The target is an antibiotic biosynthesis monooxygenase from Herbiconiux, possibly a single domain of it, with the sequence: MIHEHAIIAIAPADVPVFENRISAACSILLRSPGCASAEIRPTLDRPGQYLLTVGWASLSDHLETFAASPAATELHDLIGSLFAETPVVVHVEAAS

The starting binder is an antibody Fv, its heavy (H:) and light (L:) chains each numbered sequentially: VH: QVQLQESGPGLVAPSQSLSITCTVSGFSVDTSEVNWVRQPPGKGLEWLGMIQGLSFRAYNSALKSRLSISKDNSKSQVFLKMNSLHTDDTARYYCARRHNRWILYWGQGTTLTVSS VL: DIVLTQSPASLSASVGETVTITCRASGNLEGSLAWYQQKQGKSPQLLVYSASYLEDGVPSRFSGSGSGTQYSLKINSLQPEDFGSYYCQHYGSTPKTFGGGTKLEIK

This is the structural model for those sequences.
Amino acid sequence: MIHEHAIIAIAPADVPVFENRISAACSILLRSPGCASAEIRPTLDRPGQYLLTVGWASLSDHLETFAASPAATELHDLIGSLFAETPVVVHVEAAS
Amino acid sequence: QVQLQESGPGLVAPSQSLSITCTVSGFSVDTSEVNWVRQPPGKGLEWLGMIQGLSFRAYNSALKSRLSISKDNSKSQVFLKMNSLHTDDTARYYCARRHNRWILYWGQGTTLTVSS
Amino acid sequence: DIVLTQSPASLSASVGETVTITCRASGNLEGSLAWYQQKQGKSPQLLVYSASYLEDGVPSRFSGSGSGTQYSLKINSLQPEDFGSYYCQHYGSTPKTFGGGTKLEIK
């Protein structure tokens, strides 16, 4: 089990739309093969920035299977199109 | 400073494959969205596809079966590949970087001619 | 896929005139529309983003408006440097698409 982490930056004008879409975005991820958890949480100290955390069974479930799926296009159109910059994405072992 | 520059073969025969390279500076291709756009002579702009972040790719629906976009961050390069070329693929090919939600930074473009 | 229908396809005007170019979308863009200017032999340059916001350095004689499926670019008091081609482009969904373009020529 691994975790994907990213800091999502949203321009102030787009924050209300982005926040209304968080639940749907997490649902898209949770329906994806190999996804065990998904959350997007506002940071306390960086207005307009959010921490994305997604649990994947393997790195390839994210970078290959999900990335090539229709769900990736759906997620992009829902929230990825709102990103002020493309996030730096890292993958780590899940905490025990 | 953000810069993009396209390079390609210039002239290619029909039925062959195209590879165009976008060399970039001032940003990381792993943390950016790079789009490909072409323009046939005297015609309008046509979006071809994009690569965003580590692995997300999307393509023009009509061309999807012939297109492939890839990257090499260590070389600061993005690649456009197109198979089964025909004369209608003659165009100027641009790579362009997204800023916020819209395309802002454009390369100069490189001309591809598909001819016998 | 969202189709953008841009009109007119070509337009002749004199310096000092005001012109309007329209872009109609086959689906609601929610303001996710940009306008580009392309001078002959040059790469496109952004004029307007989010339907109505001017990119830095764009003269205030340009203005964008619209919502939903109907958008416009207006150029007040045309200058010699404004002649060229204009394209609308949406970024509200995948695939992104361009309008067919409008060629603005000096009368």

All structures and binding outcomes described here are predictions from computation, and none has been measured.

For H:N100I, in CDR-H3, the computed result is weaker binding to the target. In the parent, the backbone of H:Asn100 forms a hydrogen bond with the backbone of target Ala84. The variant cannot be placed reliably on the target, so its contacts are unknown. Isoleucine could in principle make the same bond, but its branched side chain may disfavor the loop conformation that presents it.

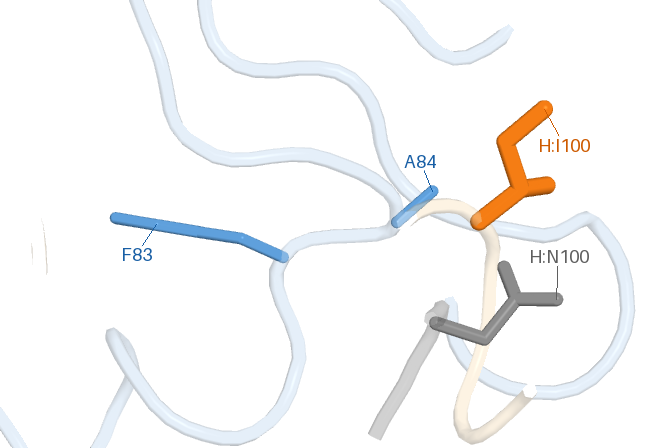
H:N100I near target Phe83 and Ala84, with the old side chain in gray, the new one in orange and the target's residues in blue. Only one of the repeated predictions is pictured each time, with dashes for its possible hydrogen bonds; the discussion ignores those that don't recur across predictions.

Variant H:F56K, in CDR-H2, has a predicted affinity far below that of the parent. The ring of H:Phe56 lies against Ala72, Thr73 and His76 on a target helix, whereas the lysine variant has no dependable modelled arrangement. A flexible, charged chain is probably a poor replacement for a broad nonpolar face.

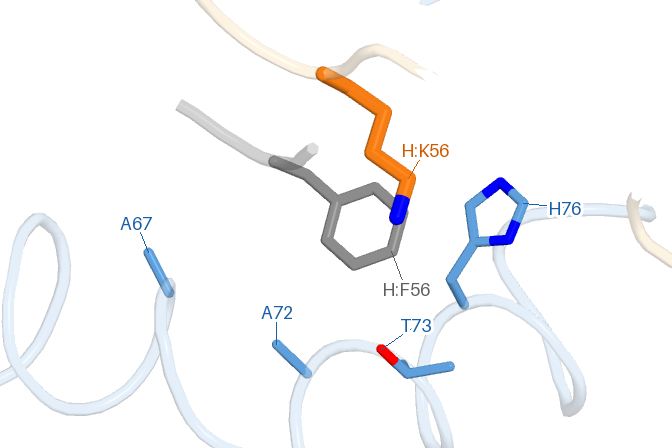
H:F56K with target Ala67, Ala72, Thr73 and His76.

The binder bearing H:S32N is expected to engage the target much less tightly than the parent does. H:Ser32, in CDR-H1, only grazes target Thr86, and with asparagine the position of the binder becomes uncertain. So light a contact does not explain the loss, although the site may have room only for a small residue.

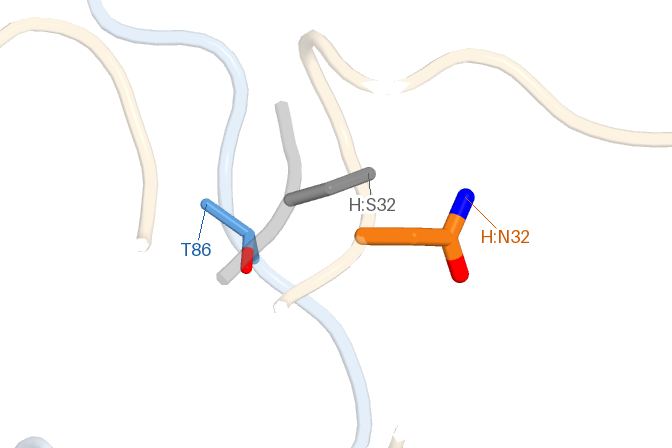
H:S32N beside target Thr86.

Grafting H:S55R onto the parent loosens its predicted grip on the target. H:Ser55, in CDR-H2, rests against target Leu63 and hydrogen-bonds to its backbone. No trustworthy model of the complex emerges with arginine, whose length and charge may be hard to accommodate so close to the helix.

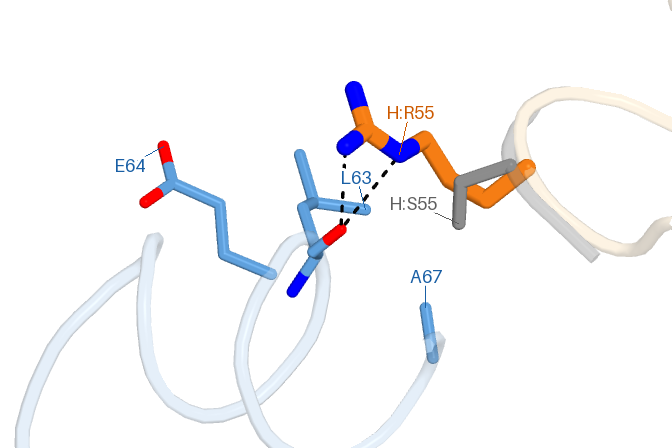
H:S55R with target Leu63, Glu64 and Ala67.

Computation gives much weaker binding for H:G53S. H:Gly53 lies in CDR-H2 at the fringe of target Thr86, and the way the serine variant sits on the target is unresolved. Glycine permits close approaches and backbone angles that other residues resist, and either property could matter here.

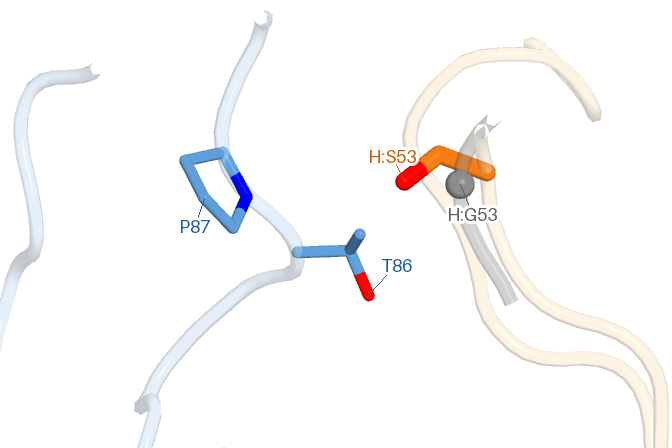
H:G53S near target Thr86 and Pro87.

With variant H:Q52W, predicted affinity falls far below the parent's. H:Gln52, also in CDR-H2, brushes target His76, Gly80 and Thr86, between a helix and the loop that follows it. The tryptophan variant yields no reliable binding geometry, plausibly because a rigid indole cannot fit where a slender amide does. The starting design therefore remains the parent.

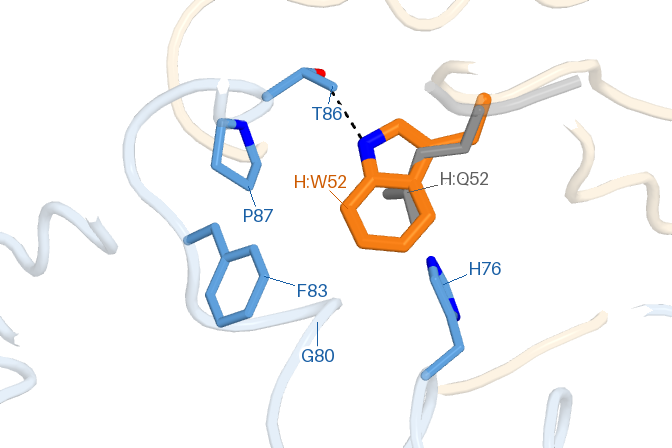
H:Q52W among target His76, Gly80, Phe83, Thr86 and Pro87.

The binder bearing L:S93I is predicted to engage the target more tightly than the parent does. L:Ser93, in CDR-L3, hardly reaches target Asp77, while isoleucine settles against it. Isoleucine cannot pair with the carboxylate, so the gain presumably comes from fuller surface contact, next to the hydrogen bonds that L:Thr94 makes with the same aspartate. This design becomes the parent.

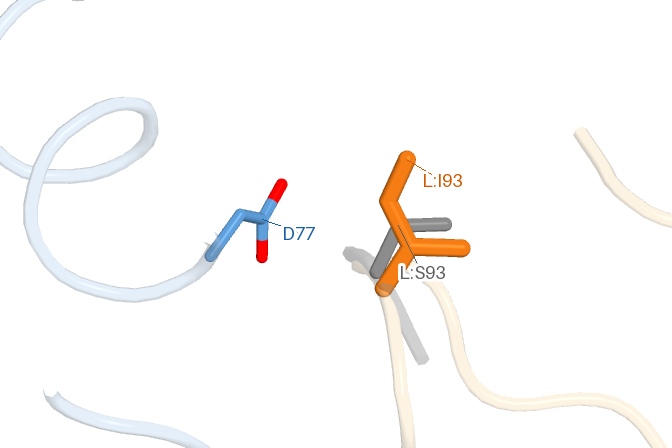
L:S93I beside target Asp77.

Introducing H:T31N greatly improves the modelled grip on the target. Threonine and asparagine at this CDR-H1 position both lie against target Val88, so the contacts do not account for the gain. One possibility is that asparagine, which lacks threonine's branch near the backbone, lets the loop adopt a more suitable shape. The substitution is carried forward alongside L:S93I.

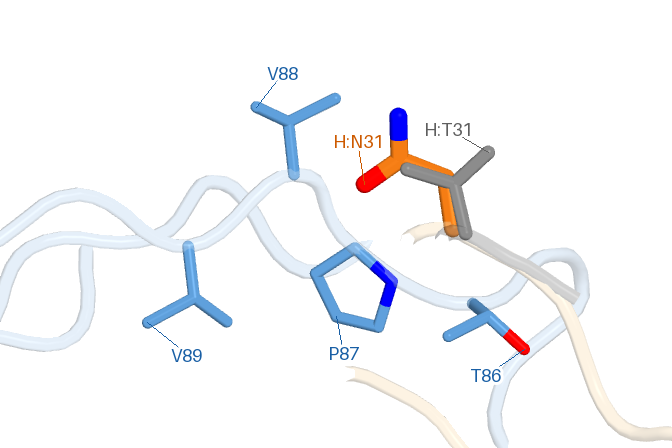
H:T31N with target Thr86, Pro87, Val88 and Val89.

For H:S32N, now made on this parent, the computed binding is much weaker. This time the complex can be modelled, and asparagine skims target Thr86 just as serine does, while L:Thr94 loses its contact with target Thr73. The larger residue thus adds nothing locally and may shift the seating of the whole Fv. With a large penalty in both backgrounds, serine is retained.

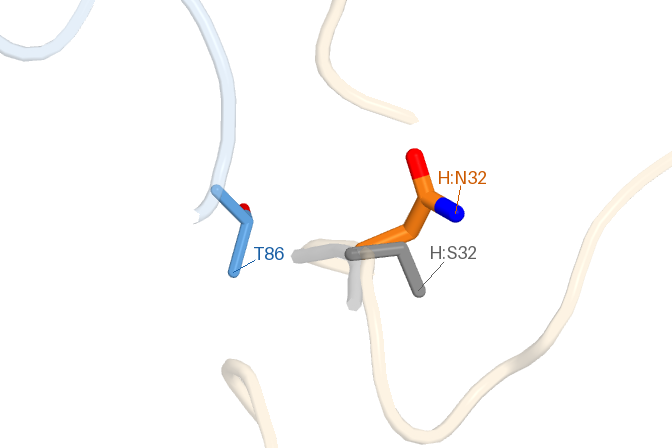
H:S32N and target Thr86.

Variant H:S55V shows increased predicted affinity relative to the parent. Serine's hydrogen bond to the backbone of target Leu63 is given up, and valine instead nestles among target His62, Leu63, Phe66 and Ala67. Taken with the arginine result, this suggests that the largely hydrophobic patch suits a compact nonpolar side chain.

The rest of the interface adjusts as well. H:Asn31 gains contact with target Thr86, and H:Gln52 forms hydrogen bonds to target His76 and the backbone of Gly80. Meanwhile, H:Phe56 and L:Thr94 no longer lie against target Thr73, and the salt bridge from L:Glu30 to target Arg21 disappears. The benefit may owe something to this rearrangement as well as to valine's own contacts. H:S55V joins the parent.

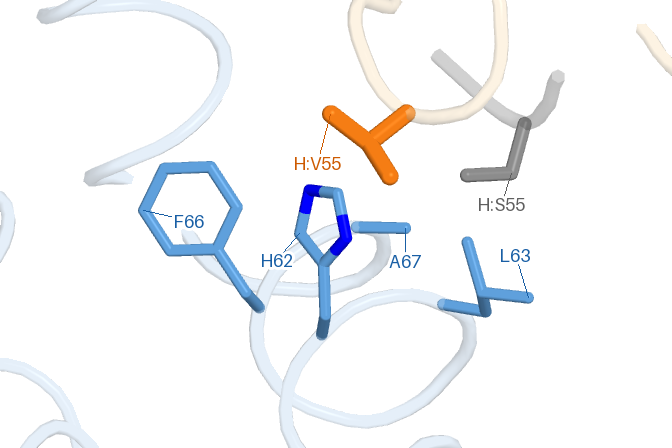
H:S55V with target His62, Leu63, Phe66 and Ala67.

The binder bearing H:V29L is expected to hold the target less tightly than the parent does. Neither residue at this CDR-H1 position makes lasting contact with the target, so the effect is probably indirect. Leucine may disturb the support for the loop that carries H:Asn31 and H:Ser32.

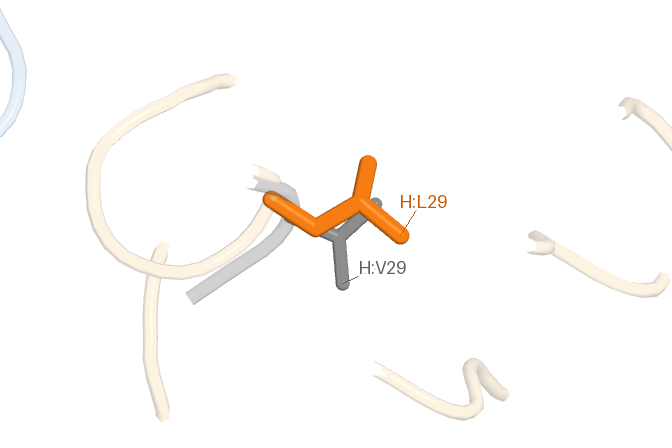
H:V29L, with no target residue close enough to be drawn.

Grafting L:Y53T onto the parent leaves its predicted grip essentially unchanged. Tyrosine and threonine at this CDR-L2 position both stay clear of the target, which is consistent with the loss of the ring having little effect. The substitution is not kept.

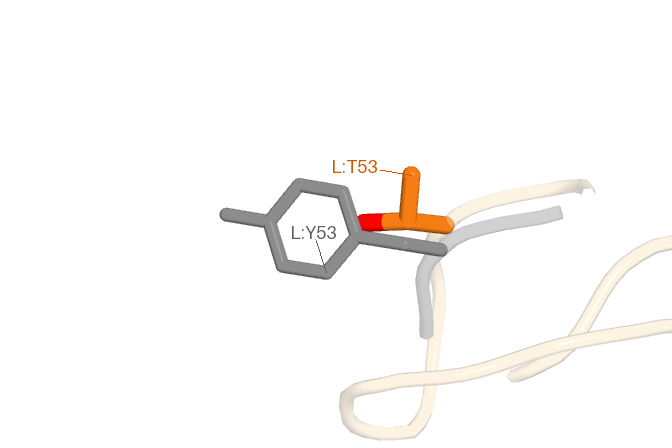
L:Y53T, with no target residue near enough to appear.

Computed binding for H:V34I is about the same as for the parent. This CDR-H1 residue has no persistent contact with the target before or after the change, and the Fv appears to absorb the extra methylene group. Valine stays in place.

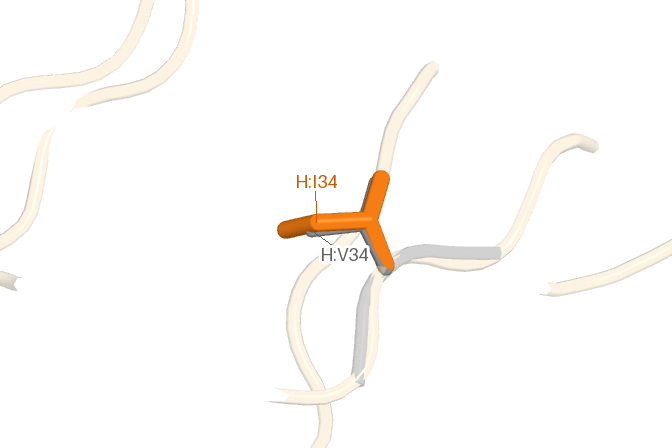
H:V34I, too far from the target for any of its residues to be shown.

Variant H:Q52D has a greatly decreased predicted affinity. In the current parent, H:Gln52 lies against target Thr86 and hydrogen-bonds to it, to His76 and to the backbone of Gly80. Aspartate maintains none of these interactions. Contacts are also lost from H:Asn31 to target Thr86, from H:Met50 to target His76 and from H:Val55 to target His62. The return of the H:Phe56 contact with target Thr73 and the L:Glu30 salt bridge with target Arg21 does not compensate.

Aspartate is shorter than glutamine and cannot donate a hydrogen bond from its charged side chain. Since tryptophan also fares badly, the site seems to need a slim, neutral group of glutamine's reach that can both donate and accept.

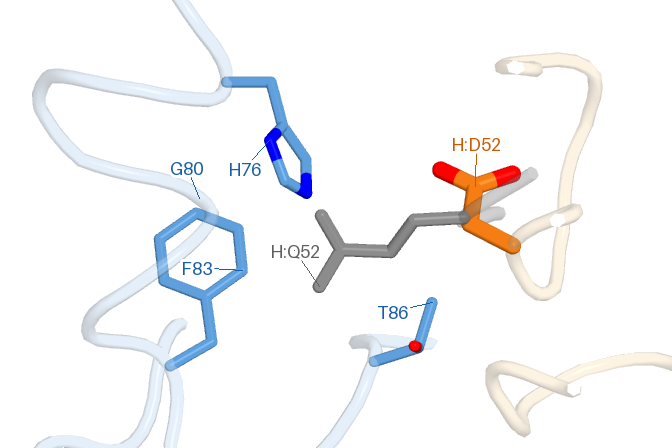
H:Q52D with target His76, Gly80, Phe83 and Thr86.

The binder bearing H:R98K is modelled as engaging the target far less tightly than the parent does. H:Arg98, in CDR-H3, rests on target Ser81 and hydrogen-bonds to the backbone of Gly80, Ser81 and Phe83, where a helix ends and exposes its carbonyl groups. Lysine only just reaches Gly80 and Phe83, and H:Asn31 loses its contact with target Thr86. Because the charge is conserved, the likely requirement is the planar guanidinium group, which can serve several carbonyls at once.

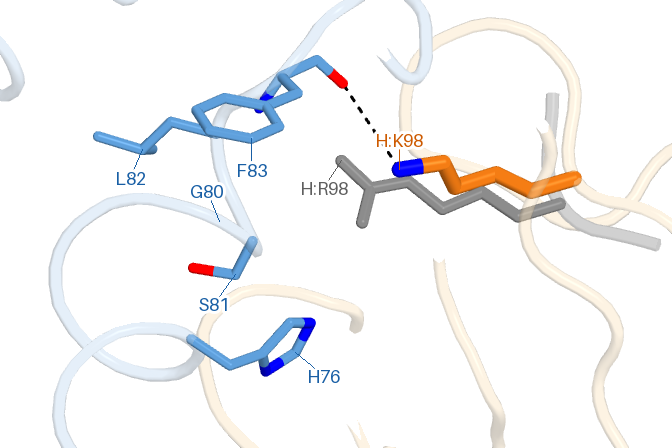
H:R98K with target His76, Gly80, Ser81, Leu82 and Phe83.

Placing H:F56V in the parent greatly loosens its predicted grip. H:Phe56 now covers target Ala72, Leu75, His76 and Gly80, of which valine retains only His76. H:Gln52 also loses its hydrogen bonds to target Thr86 and the Gly80 backbone, and H:Asn31 parts from Thr86. Hydrophobicity alone appears insufficient, as the full ring may be needed to fill the site and hold its neighbors in position.

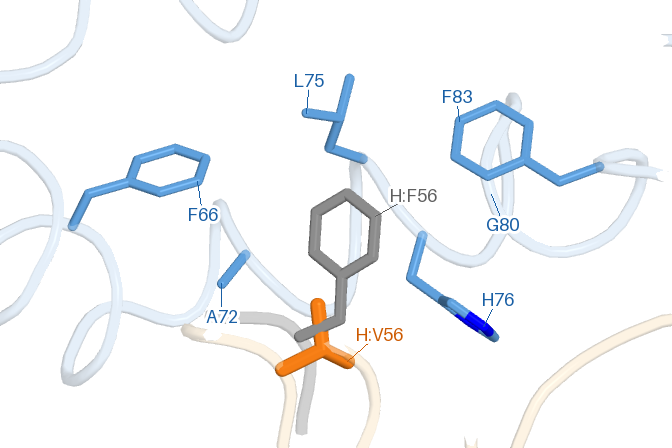
H:F56V with target Phe66, Ala72, Leu75, His76, Gly80 and Phe83.

For H:F56Y, the computed outcome is much weaker binding. Tyrosine lies against target Ala72, Thr73 and His76 and hydrogen-bonds to Thr73, but leaves Leu75 and Gly80. The L:Glu30 salt bridge to target Arg21 returns, while H:Gln52 and H:Asn31 suffer the same losses as with valine. The hydroxyl probably cannot be buried where phenylalanine sits and draws the ring toward a polar partner. Together, lysine, valine and tyrosine point to a site that favors a large and wholly nonpolar side chain.

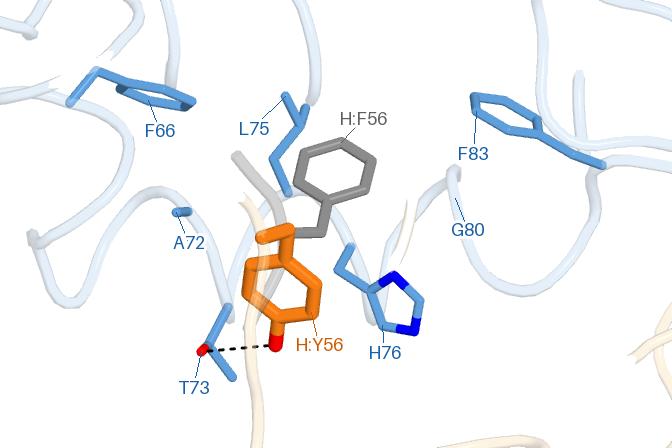
H:F56Y with target Phe66, Ala72, Thr73, Leu75, His76, Gly80 and Phe83.

The best design overall carries L:S93I, H:T31N and H:S55V. It is predicted to bind far better than the starting Fv, through a confidently modelled interface, and its sequence is: VH: QVQLQESGPGLVAPSQSLSITCTVSGFSVDNSEVNWVRQPPGKGLEWLGMIQGLVFRAYNSALKSRLSISKDNSKSQVFLKMNSLHTDDTARYYCARRHNRWILYWGQGTTLTVSS VL: DIVLTQSPASLSASVGETVTITCRASGNLEGSLAWYQQKQGKSPQLLVYSASYLEDGVPSRFSGSGSGTQYSLKINSLQPEDFGSYYCQHYGITPKTFGGGTKLEIK

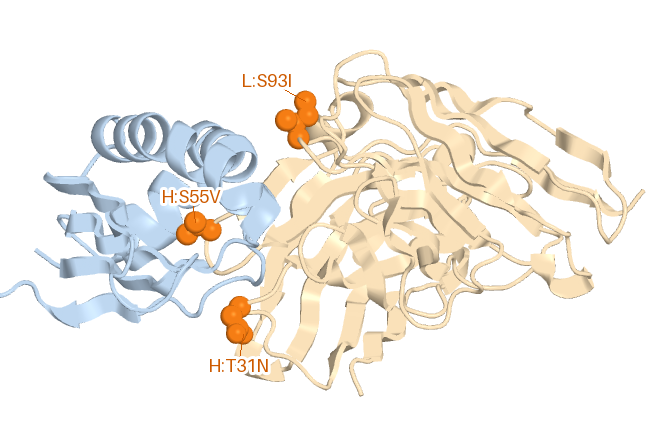
The whole final complex, with the target in pale blue, the binder in pale orange and the side chains that differ from the start as orange spheres.

The predictions favor a binder that covers the target's helical surface from His62 to Leu82 and the adjoining loop through Val89. CDR-H2 supplies the nonpolar core, with compact H:Val55 against target His62, Leu63, Phe66 and Ala67, and the ring of H:Phe56 over target Ala72, Leu75, His76 and Gly80. Beside them, the neutral amide of H:Gln52 links target His76, Gly80 and Thr86, and the guanidinium of H:Arg98 holds the backbone at the helix end. Asparagine is preferred to threonine at H:31, against target Thr86 and Val88, and isoleucine to serine at L:93, although the latter is not among the firm contacts of the final model.

Other modelled contacts are untested by substitution. H:Met50 meets target His76, H:Leu54 meets Leu63 and Val89, and the backbone of H:Arg57 bonds to Thr73. H:Arg101 forms a salt bridge with target Asp14 and engages Ser81 and Leu82, while L:Thr94 hydrogen-bonds to target Asp77.

The predictions argue against enlarging H:Gly53, H:Ser32 or H:Val29, placing isoleucine at H:100, or putting a long charged residue at H:55. They also disfavor a bulky or acidic residue at H:52, a smaller or more polar one at H:56, and lysine at H:98. A salt bridge to target Arg21 or a side-chain hydrogen bond to target Thr73 is not favored when it comes at the expense of the close fit around H:Gln52 and H:Phe56.